# A nanobody against an archaeal DUF2283 protein

A tyrosine is the only aromatic residue at this site on the target, an archaeal DUF2283 domain-containing protein. The site also includes acidic and hydrophobic residues on strands and loops, and a stretch of helix.

Target sequence: MNFSFDKIANALYIRFSNEKISNSDEIVEGIIIDYGKNDNILGVEILNYTERKLNLNDLVQMNSEELIPRLAQCL

Starting nanobody sequence: QVQLQESGGGLVQAGGSLRLSCAVSGIFSRIRVLYWYRQAPGKQRELVAIIILDTIIFYADSAKGRFTISRDNTKNTVYLQMDNLKPEDTAVYYCNARENRDKYWGQGTQVTVSS

Computed backbone of the complex, before any changes:
Amino acid sequence: MNFSFDKIANALYIRFSNEKISNSDEIVEGIIIDYGKNDNILGVEILNYTERKLNLNDLVQMNSEELIPRLAQCL
Amino acid sequence: QVQLQESGGGLVQAGGSLRLSCAVSGIFSRIRVLYWYRQAPGKQRELVAIIILDTIIFYADSAKGRFTISRDNTKNTVYLQMDNLKPEDTAVYYCNARENRDKYWGQGTQVTVSS
């Protein structure tokens, strides 16, 4: 799992895989799931990151099945 | 093009159960994210549940422990099993799907829970 923060975009990118992104869905405002060719989840993009009051230490301990529901709650 | 049709609503006493269905026409296999929303009279529409790729599931706090979202890819249908219903669950329930930037809504099904 790889994390990168874009300070200019205020976006946190969480990558589970280096595979090329084939499709994306914005599941709720500002939370984007990236998919590969076979609809496998490659990563999550979190827009307006600093405004969401997320604890990064909690996020780094989660897999995709835990992480995505947690992020959907931050509506 | 995707079309959604809800069914299964009705009148039920508090503590009872209902199962809502959302039939999806069009190319169901391309729909990765499916939602249930509800709108009570005089209130804004609110999210109830999300299912992503059959396995990743989110519930709003009001639904946790009582409602179960599921997806049957052989019937092209999404379900909302609602147990231990309360009068505050009274609302029109909508299913919703997203494909890329496109949003698809059903017409809704009324759920009324009497005390």

All structures and binding outcomes here come from computation, and none is measured. Numbering runs sequentially along each chain rather than by an antibody scheme. Every mutation is made in the best binder so far, called the template.

## The strands and the acidic patch

In CDR1, Arg32 lies against target Asn23, Tyr35 and Asp39 and forms salt bridges with Asp25 and Asp39. Does changing arginine 32 to isoleucine make the binder less sticky? Yes, it is predicted to be far less sticky, and the template stays. No reliable pose emerges, plausibly because a short, uncharged side chain cannot bridge the two aspartates.

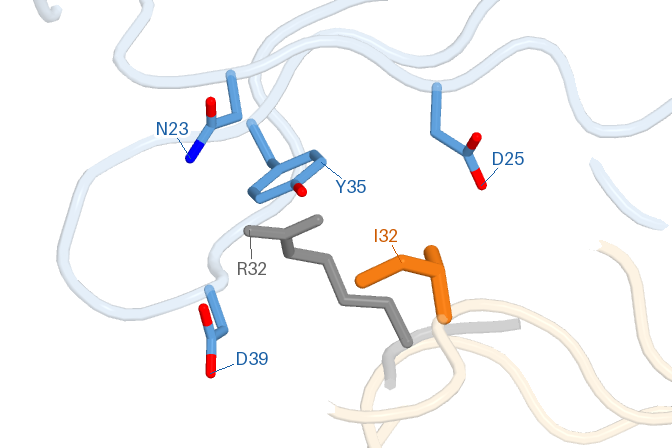
Arginine 32 to isoleucine, with the old side chain gray, the new one orange, and target Asn23, Asp25, Tyr35 and Asp39 blue. Throughout, dashed lines are the polar contacts of just the one model drawn; some don't hold up in repeat predictions, and the text doesn't count them.

What is the verdict on glutamate 99 to asparagine, at a CDR3 position that only grazes target Asp25? Favorable: predicted binding improves, and this mutant becomes the template. Asn99 makes equally little contact, so the gain may come from removing a negative charge near an acidic strand.

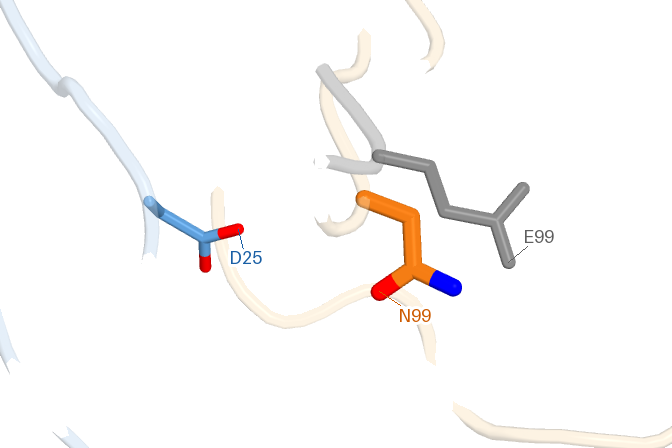
Glutamate 99 to asparagine, beside target Asp25.

The next mutant combines valine 33 to isoleucine in CDR1 with leucine 53 to isoleucine in CDR2. Val33 rests on target Asp25 and Ile27, and Leu53 on target Tyr35 and Ile41. Would you agree that this makes a better binder? The prediction disagrees: it binds worse and is dropped.

Ile33 keeps the same partners, while Ile53 trades target Ile41 for Asp39. Binder Asn100 gains a backbone hydrogen bond to target Glu26, but binder Ile52 and Phe58 lose target Ile27 and Ala72, respectively. Either new shape could be disturbing the fit.

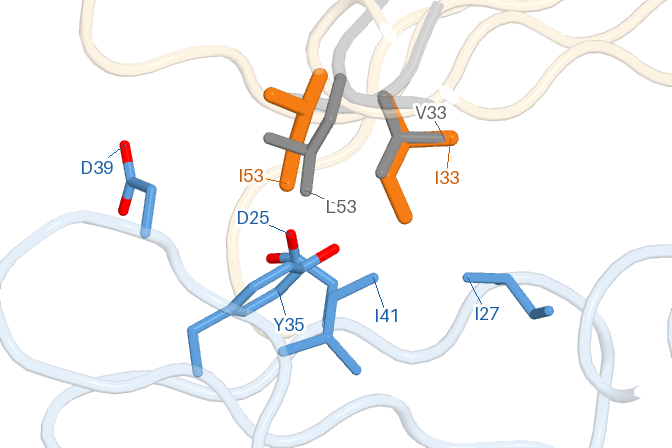
Valine 33 and leucine 53 to isoleucine, with target Asp25, Ile27, Tyr35, Asp39 and Ile41.

## CDR2 and the helix

Binder Ile50 brushes target Ile27, Val28 and Ala72, and binder Ile57 just reaches target Pro69. Do isoleucine 50 to leucine and isoleucine 57 to threonine together strengthen binding? No, predicted binding stays about the same, and neither is kept. Leu50 grazes only target Val28, Thr57 still skims target Pro69, and binder Ile52 loses target Ile33. Contacts this light probably leave room for modest substitutions.

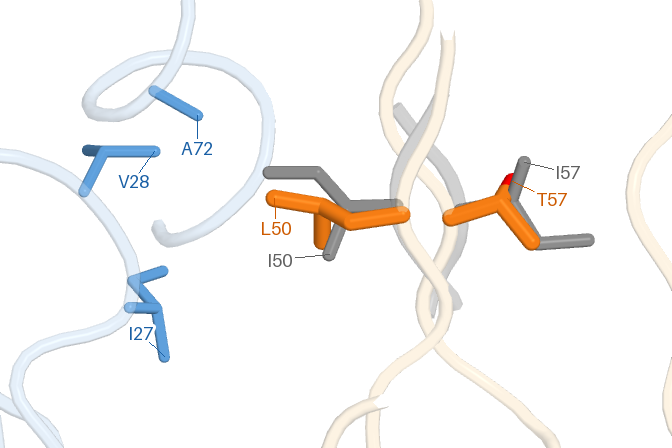
Isoleucine 50 to leucine and isoleucine 57 to threonine, with target Ile27, Val28 and Ala72.

Binder Phe58 leans on Ala72 and Gln73 of the target helix. In CDR3, Asn100 touches target Asn23 and hydrogen-bonds through its backbone to target Asp25. Would phenylalanine 58 to serine with asparagine 100 to glycine count as affinity maturation? Yes, predicted affinity rises, and both enter the template.

Ser58 sits against target Pro69 and hydrogen-bonds to its backbone, while Gly100 keeps the bond to Asp25. A small hydroxyl may suit the helix, and a backbone bond needs no side chain, but the two contributions cannot be separated.

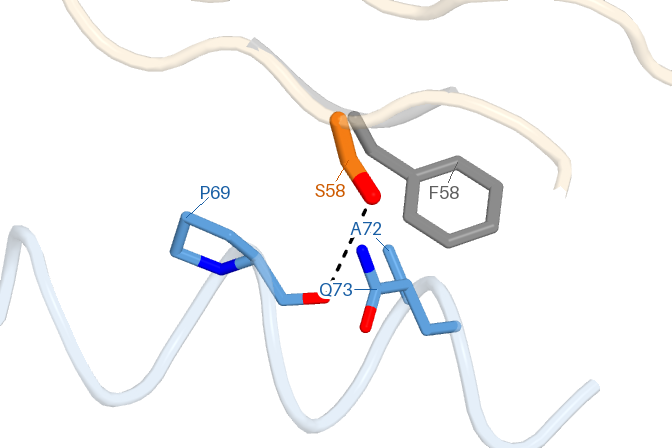
Phenylalanine 58 to serine, with target Pro69, Ala72 and Gln73.

Binder Ile57 skims target Pro69, and Ser58 now bonds to that proline's backbone. How would you rate isoleucine 57 to threonine with serine 58 to tyrosine: helps, hurts or neutral? The pair hurts predicted binding and is set aside. Tyr58 covers target Pro69, Ala72 and Gln73 without the hydrogen bond, and binder Gly100 loses its bond to target Asp25. Since Thr57 also appears in a neutral pair, the tyrosine is the likelier cause.

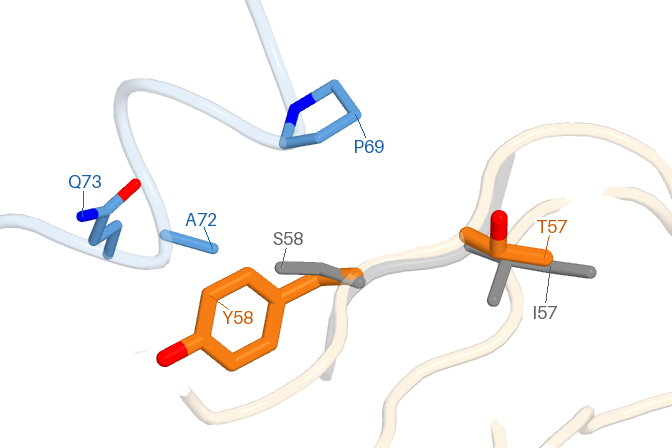
Serine 58 to tyrosine and isoleucine 57 to threonine, with target Pro69, Ala72 and Gln73.

## Around the target's tyrosine

Binder Arg32 spans target Asp25 and Asp39 while lying on Asn23 and Tyr35. With arginine 32 to tyrosine, does the binder become less sticky? Yes, far less in the prediction, so arginine stays.

Tyr32 preserves the packing and hydrogen-bonds to target Asp39, which also gains a salt bridge from binder Arg30. However, both original salt bridges disappear, and binder Ile52 loses target Ile33. Filling the space apparently cannot replace the positive charge.

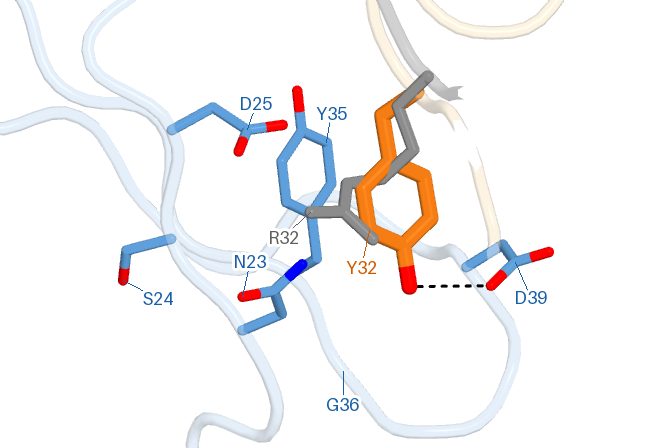
Arginine 32 to tyrosine, with target Asn23, Asp25, Tyr35 and Asp39.

What is the verdict on isoleucine 52 to lysine, where CDR2 meets target Ile27 and Ile33? Unfavorable: modelled binding is weaker, and the template stands. The binder adopts a different pose, with Lys52 hydrogen-bonding to target Asn48 and the backbone of target Ala9. The hydrophobic patch probably cannot accommodate a charge.

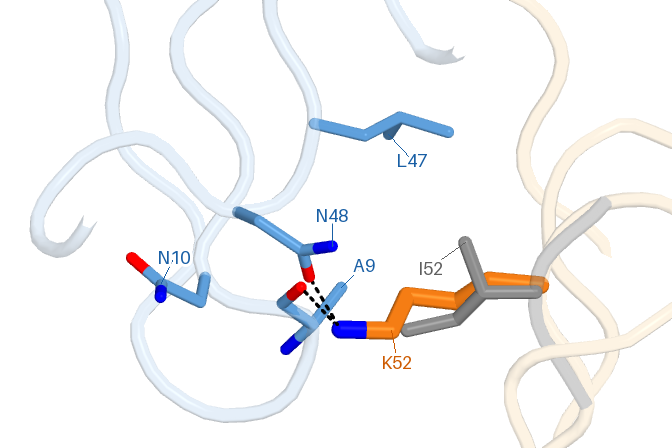
Isoleucine 52 to lysine, with the old binder laid onto the new pose near target Ala9, Asn10, Leu47 and Asn48.

Binder Leu53 contacts target Tyr35 and Ile41, and binder Ser58 bonds to target Pro69. Leucine 53 to arginine with serine 58 to proline makes a better binder: agree or disagree? Disagree; it is predicted to bind far worse and is dropped.

Arg53 turns to target Asp39 and bonds to its backbone, while Pro58 scarcely reaches target Pro69. Binder Ile52 loses target Ile33, and binder Ile56 loses target Ile68 and Pro69. Lost hydrophobic packing and the missing hydroxyl may both contribute.

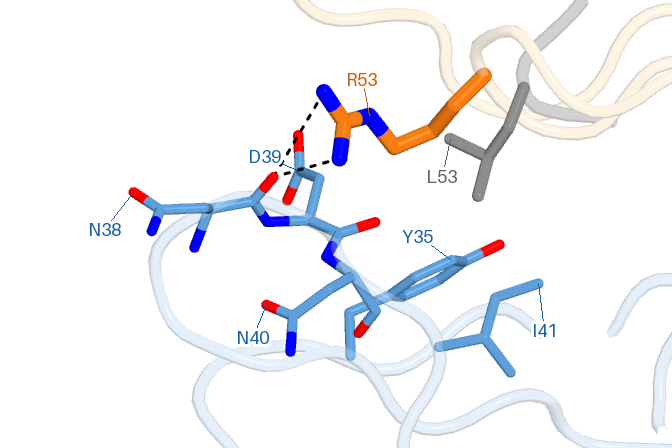
Leucine 53 to arginine, with target Tyr35, Asp39 and Ile41.

## CDR1, CDR3 and the acidic strand

Neither Arg30 nor Leu34 in CDR1 holds a lasting contact with the target. Do arginine 30 to serine and leucine 34 to phenylalanine strengthen binding? No, computed binding is about the same, and the template is retained. Neither new residue engages the target, which likely explains the result, although binder Lys64 gains a hydrogen bond to target Gln73.

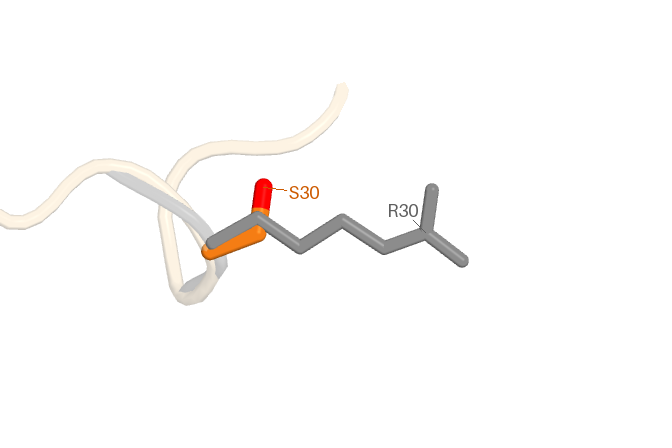
Arginine 30 to serine, with no target residue close enough to draw.

Binder Arg98 hydrogen-bonds to the backbone of target Glu26, and the backbone of binder Gly100 bonds to target Asp25. Would arginine 98 to methionine with glycine 100 to leucine mature affinity? No, predicted affinity erodes sharply, and both are discarded. Met98 rests on target Asp25 and Glu26, and Leu100 on target Asn23, but both hydrogen bonds are gone. Nonpolar contact seems a poor substitute along this polar stretch.

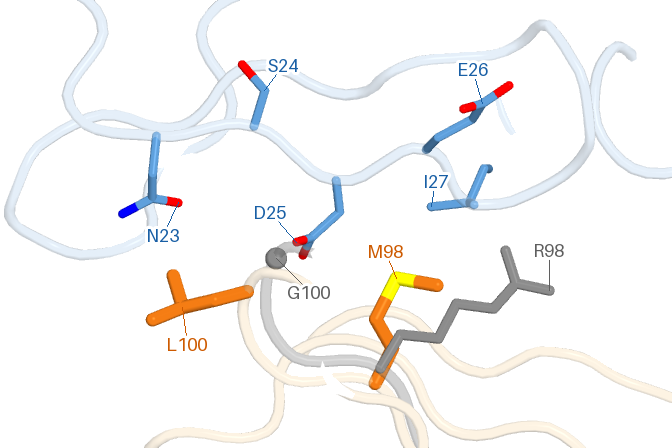
Arginine 98 to methionine and glycine 100 to leucine, along target Asn23 through Ile27.

The binder's own Tyr35, in CDR1, presses on target Ile27 and bonds to its backbone, while Thr55 in CDR2 has no stable contact. Is tyrosine 35 to threonine with threonine 55 to serine helpful, harmful or neutral? It helps predicted binding greatly, and this mutant becomes the template.

Neither new residue touches the target consistently. Elsewhere, binder Arg30 gains a salt bridge to target Asp39, and binder Ser58 and the Tyr59 backbone gain hydrogen bonds to target Gln73. Reduced bulk may let the binder settle more closely, though neither mutation is tested alone.

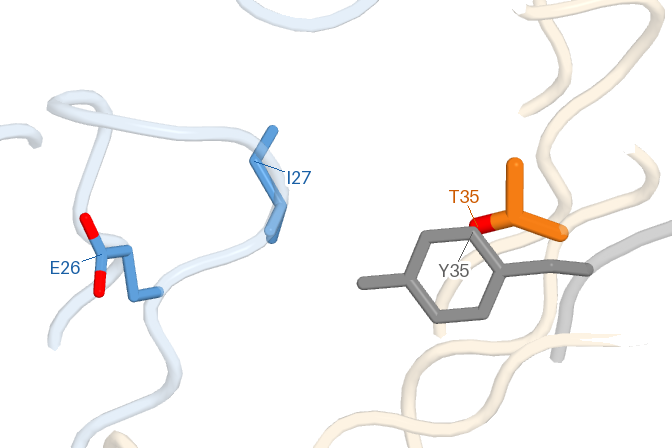
Binder tyrosine 35 to threonine, with target Glu26 and Ile27.

Binder Asn99 grazes target Asp25, and the Gly100 backbone now bonds to both target Asp25 and Glu26. Do asparagine 99 to aspartate and glycine 100 to aspartate make the binder less sticky? Yes, it is modelled as much less sticky, and neither is kept.

Asp99 stays peripheral. Asp100 retains only the bond to Asp25 and puts a like charge beside it, suggesting repulsion. Binder Arg32 adds packing on target Asp25, but binder Arg30 loses its salt bridge and binder Arg98 loses target Val28.

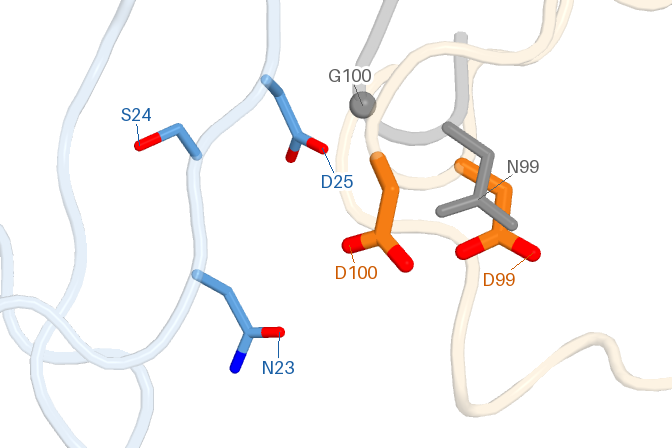
Glycine 100 and asparagine 99 to aspartate, with target Asn23, Ser24 and Asp25.

At those same positions facing target Asp25 and Glu26, what is the verdict on asparagine 99 to leucine with glycine 100 to tyrosine? Unfavorable, with weaker predicted binding, so the template holds. Leu99 makes little contact, while Tyr100 keeps both backbone bonds and reaches target Asn23. These local contacts do not explain the decline, though binder Arg30 again loses its salt bridge.

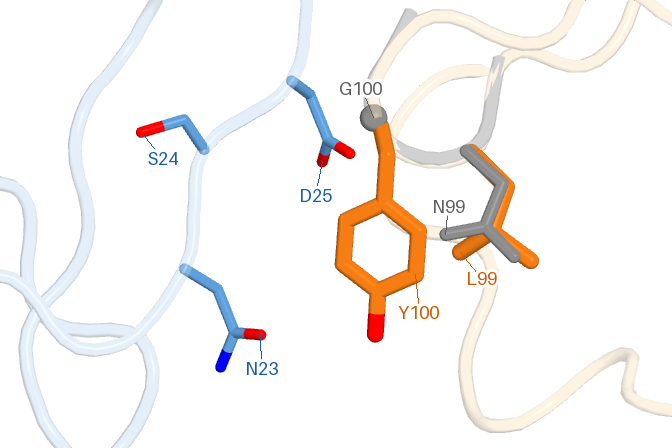
Glycine 100 to tyrosine and asparagine 99 to leucine, with target Asn23, Ser24 and Asp25.

## Across the helix and strands

Binder Ile50 now sits against target Ile27. Would you agree that isoleucine 50 to tyrosine gives a better binder? The prediction disagrees: it binds far worse and is rejected.

Tyr50 contacts target Ala72 instead. Binder Arg101 gains a salt bridge to target Glu26, but binder Ser58 loses its bond to target Pro69, and binder Leu53 and Arg98 lose packing on target Asp39 and Ile27, respectively. Leucine is tolerated here in an earlier pair, so the ring is probably too bulky.

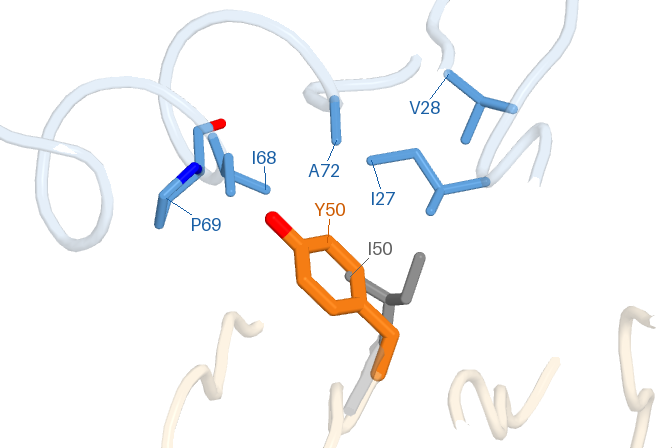
Isoleucine 50 to tyrosine, with target Ile27, Val28, Ile68, Pro69 and Ala72.

In CDR2, Tyr59 bonds through its backbone to target Gln73. Does tyrosine 59 to isoleucine strengthen binding? No, expected binding stays about level, and tyrosine remains. Ile59 only brushes Gln73, which suggests that this bond contributes little.

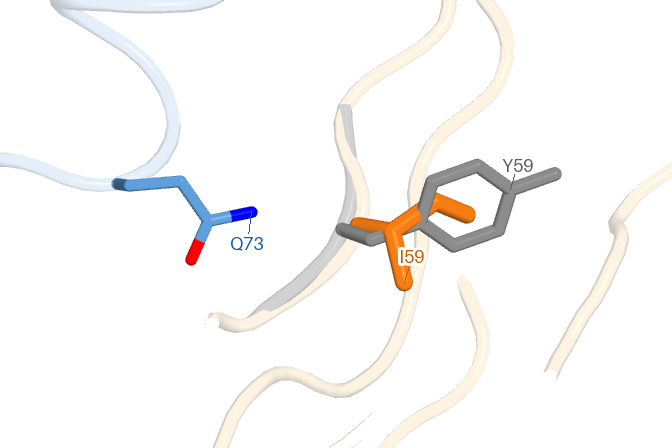
Tyrosine 59 to isoleucine, beside target Gln73.

Binder Arg32 still pairs with target Asp25 and Asp39. Would arginine 32 to glutamate mature affinity? No, predicted affinity falls steeply, and the mutant is dropped. Its pose is too uncertain to read, but a carboxylate between two aspartates would probably be repelled.

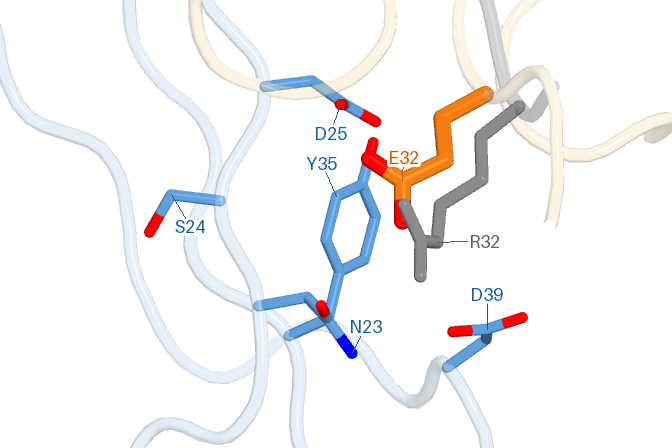
Arginine 32 to glutamate, laid onto the template's pose near target Asn23, Asp25, Tyr35 and Asp39.

## The whole interface

The best design carries tyrosine 35 to threonine, threonine 55 to serine, phenylalanine 58 to serine, glutamate 99 to asparagine and asparagine 100 to glycine. It is predicted to bind far better than the starting nanobody, with a confidently modelled interface.

Final sequence: QVQLQESGGGLVQAGGSLRLSCAVSGIFSRIRVLTWYRQAPGKQRELVAIIILDSIISYADSAKGRFTISRDNTKNTVYLQMDNLKPEDTAVYYCNARNGRDKYWGQGTQVTVSS

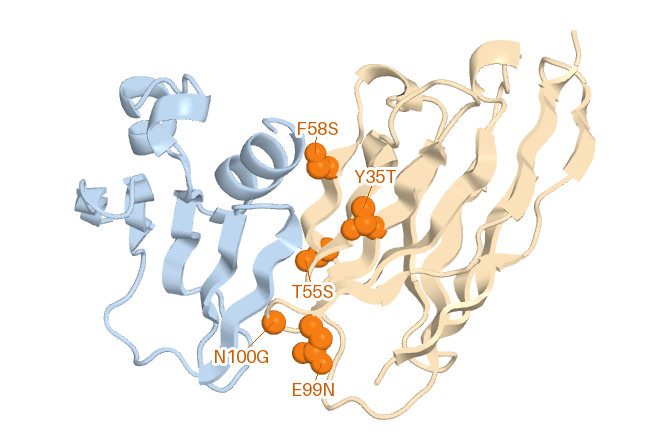
The final complex, with the target pale blue, the binder pale orange and the side chains that differ from the start as orange spheres.

The predictions favor arginine at binder position 32, bridging target Asp25 and Asp39; all three replacements fare far worse. They favor aliphatic residues at binder positions 33, 50, 52 and 53, covering target Ile27, Ile33, Tyr35 and Ile41. Charge at 52 and a tyrosine at 50 are disfavored.

At the helix, the favored binder packs with Ile56 and hydrogen-bonds with a small Ser58. Along the acidic strand, it uses Arg98 and the Gly100 backbone for hydrogen bonds, with a neutral residue at 99. Paired mutations also suggest keeping binder positions 35 and 55 small, and avoiding bulk at 58 and 100 or negative charge at 99 and 100.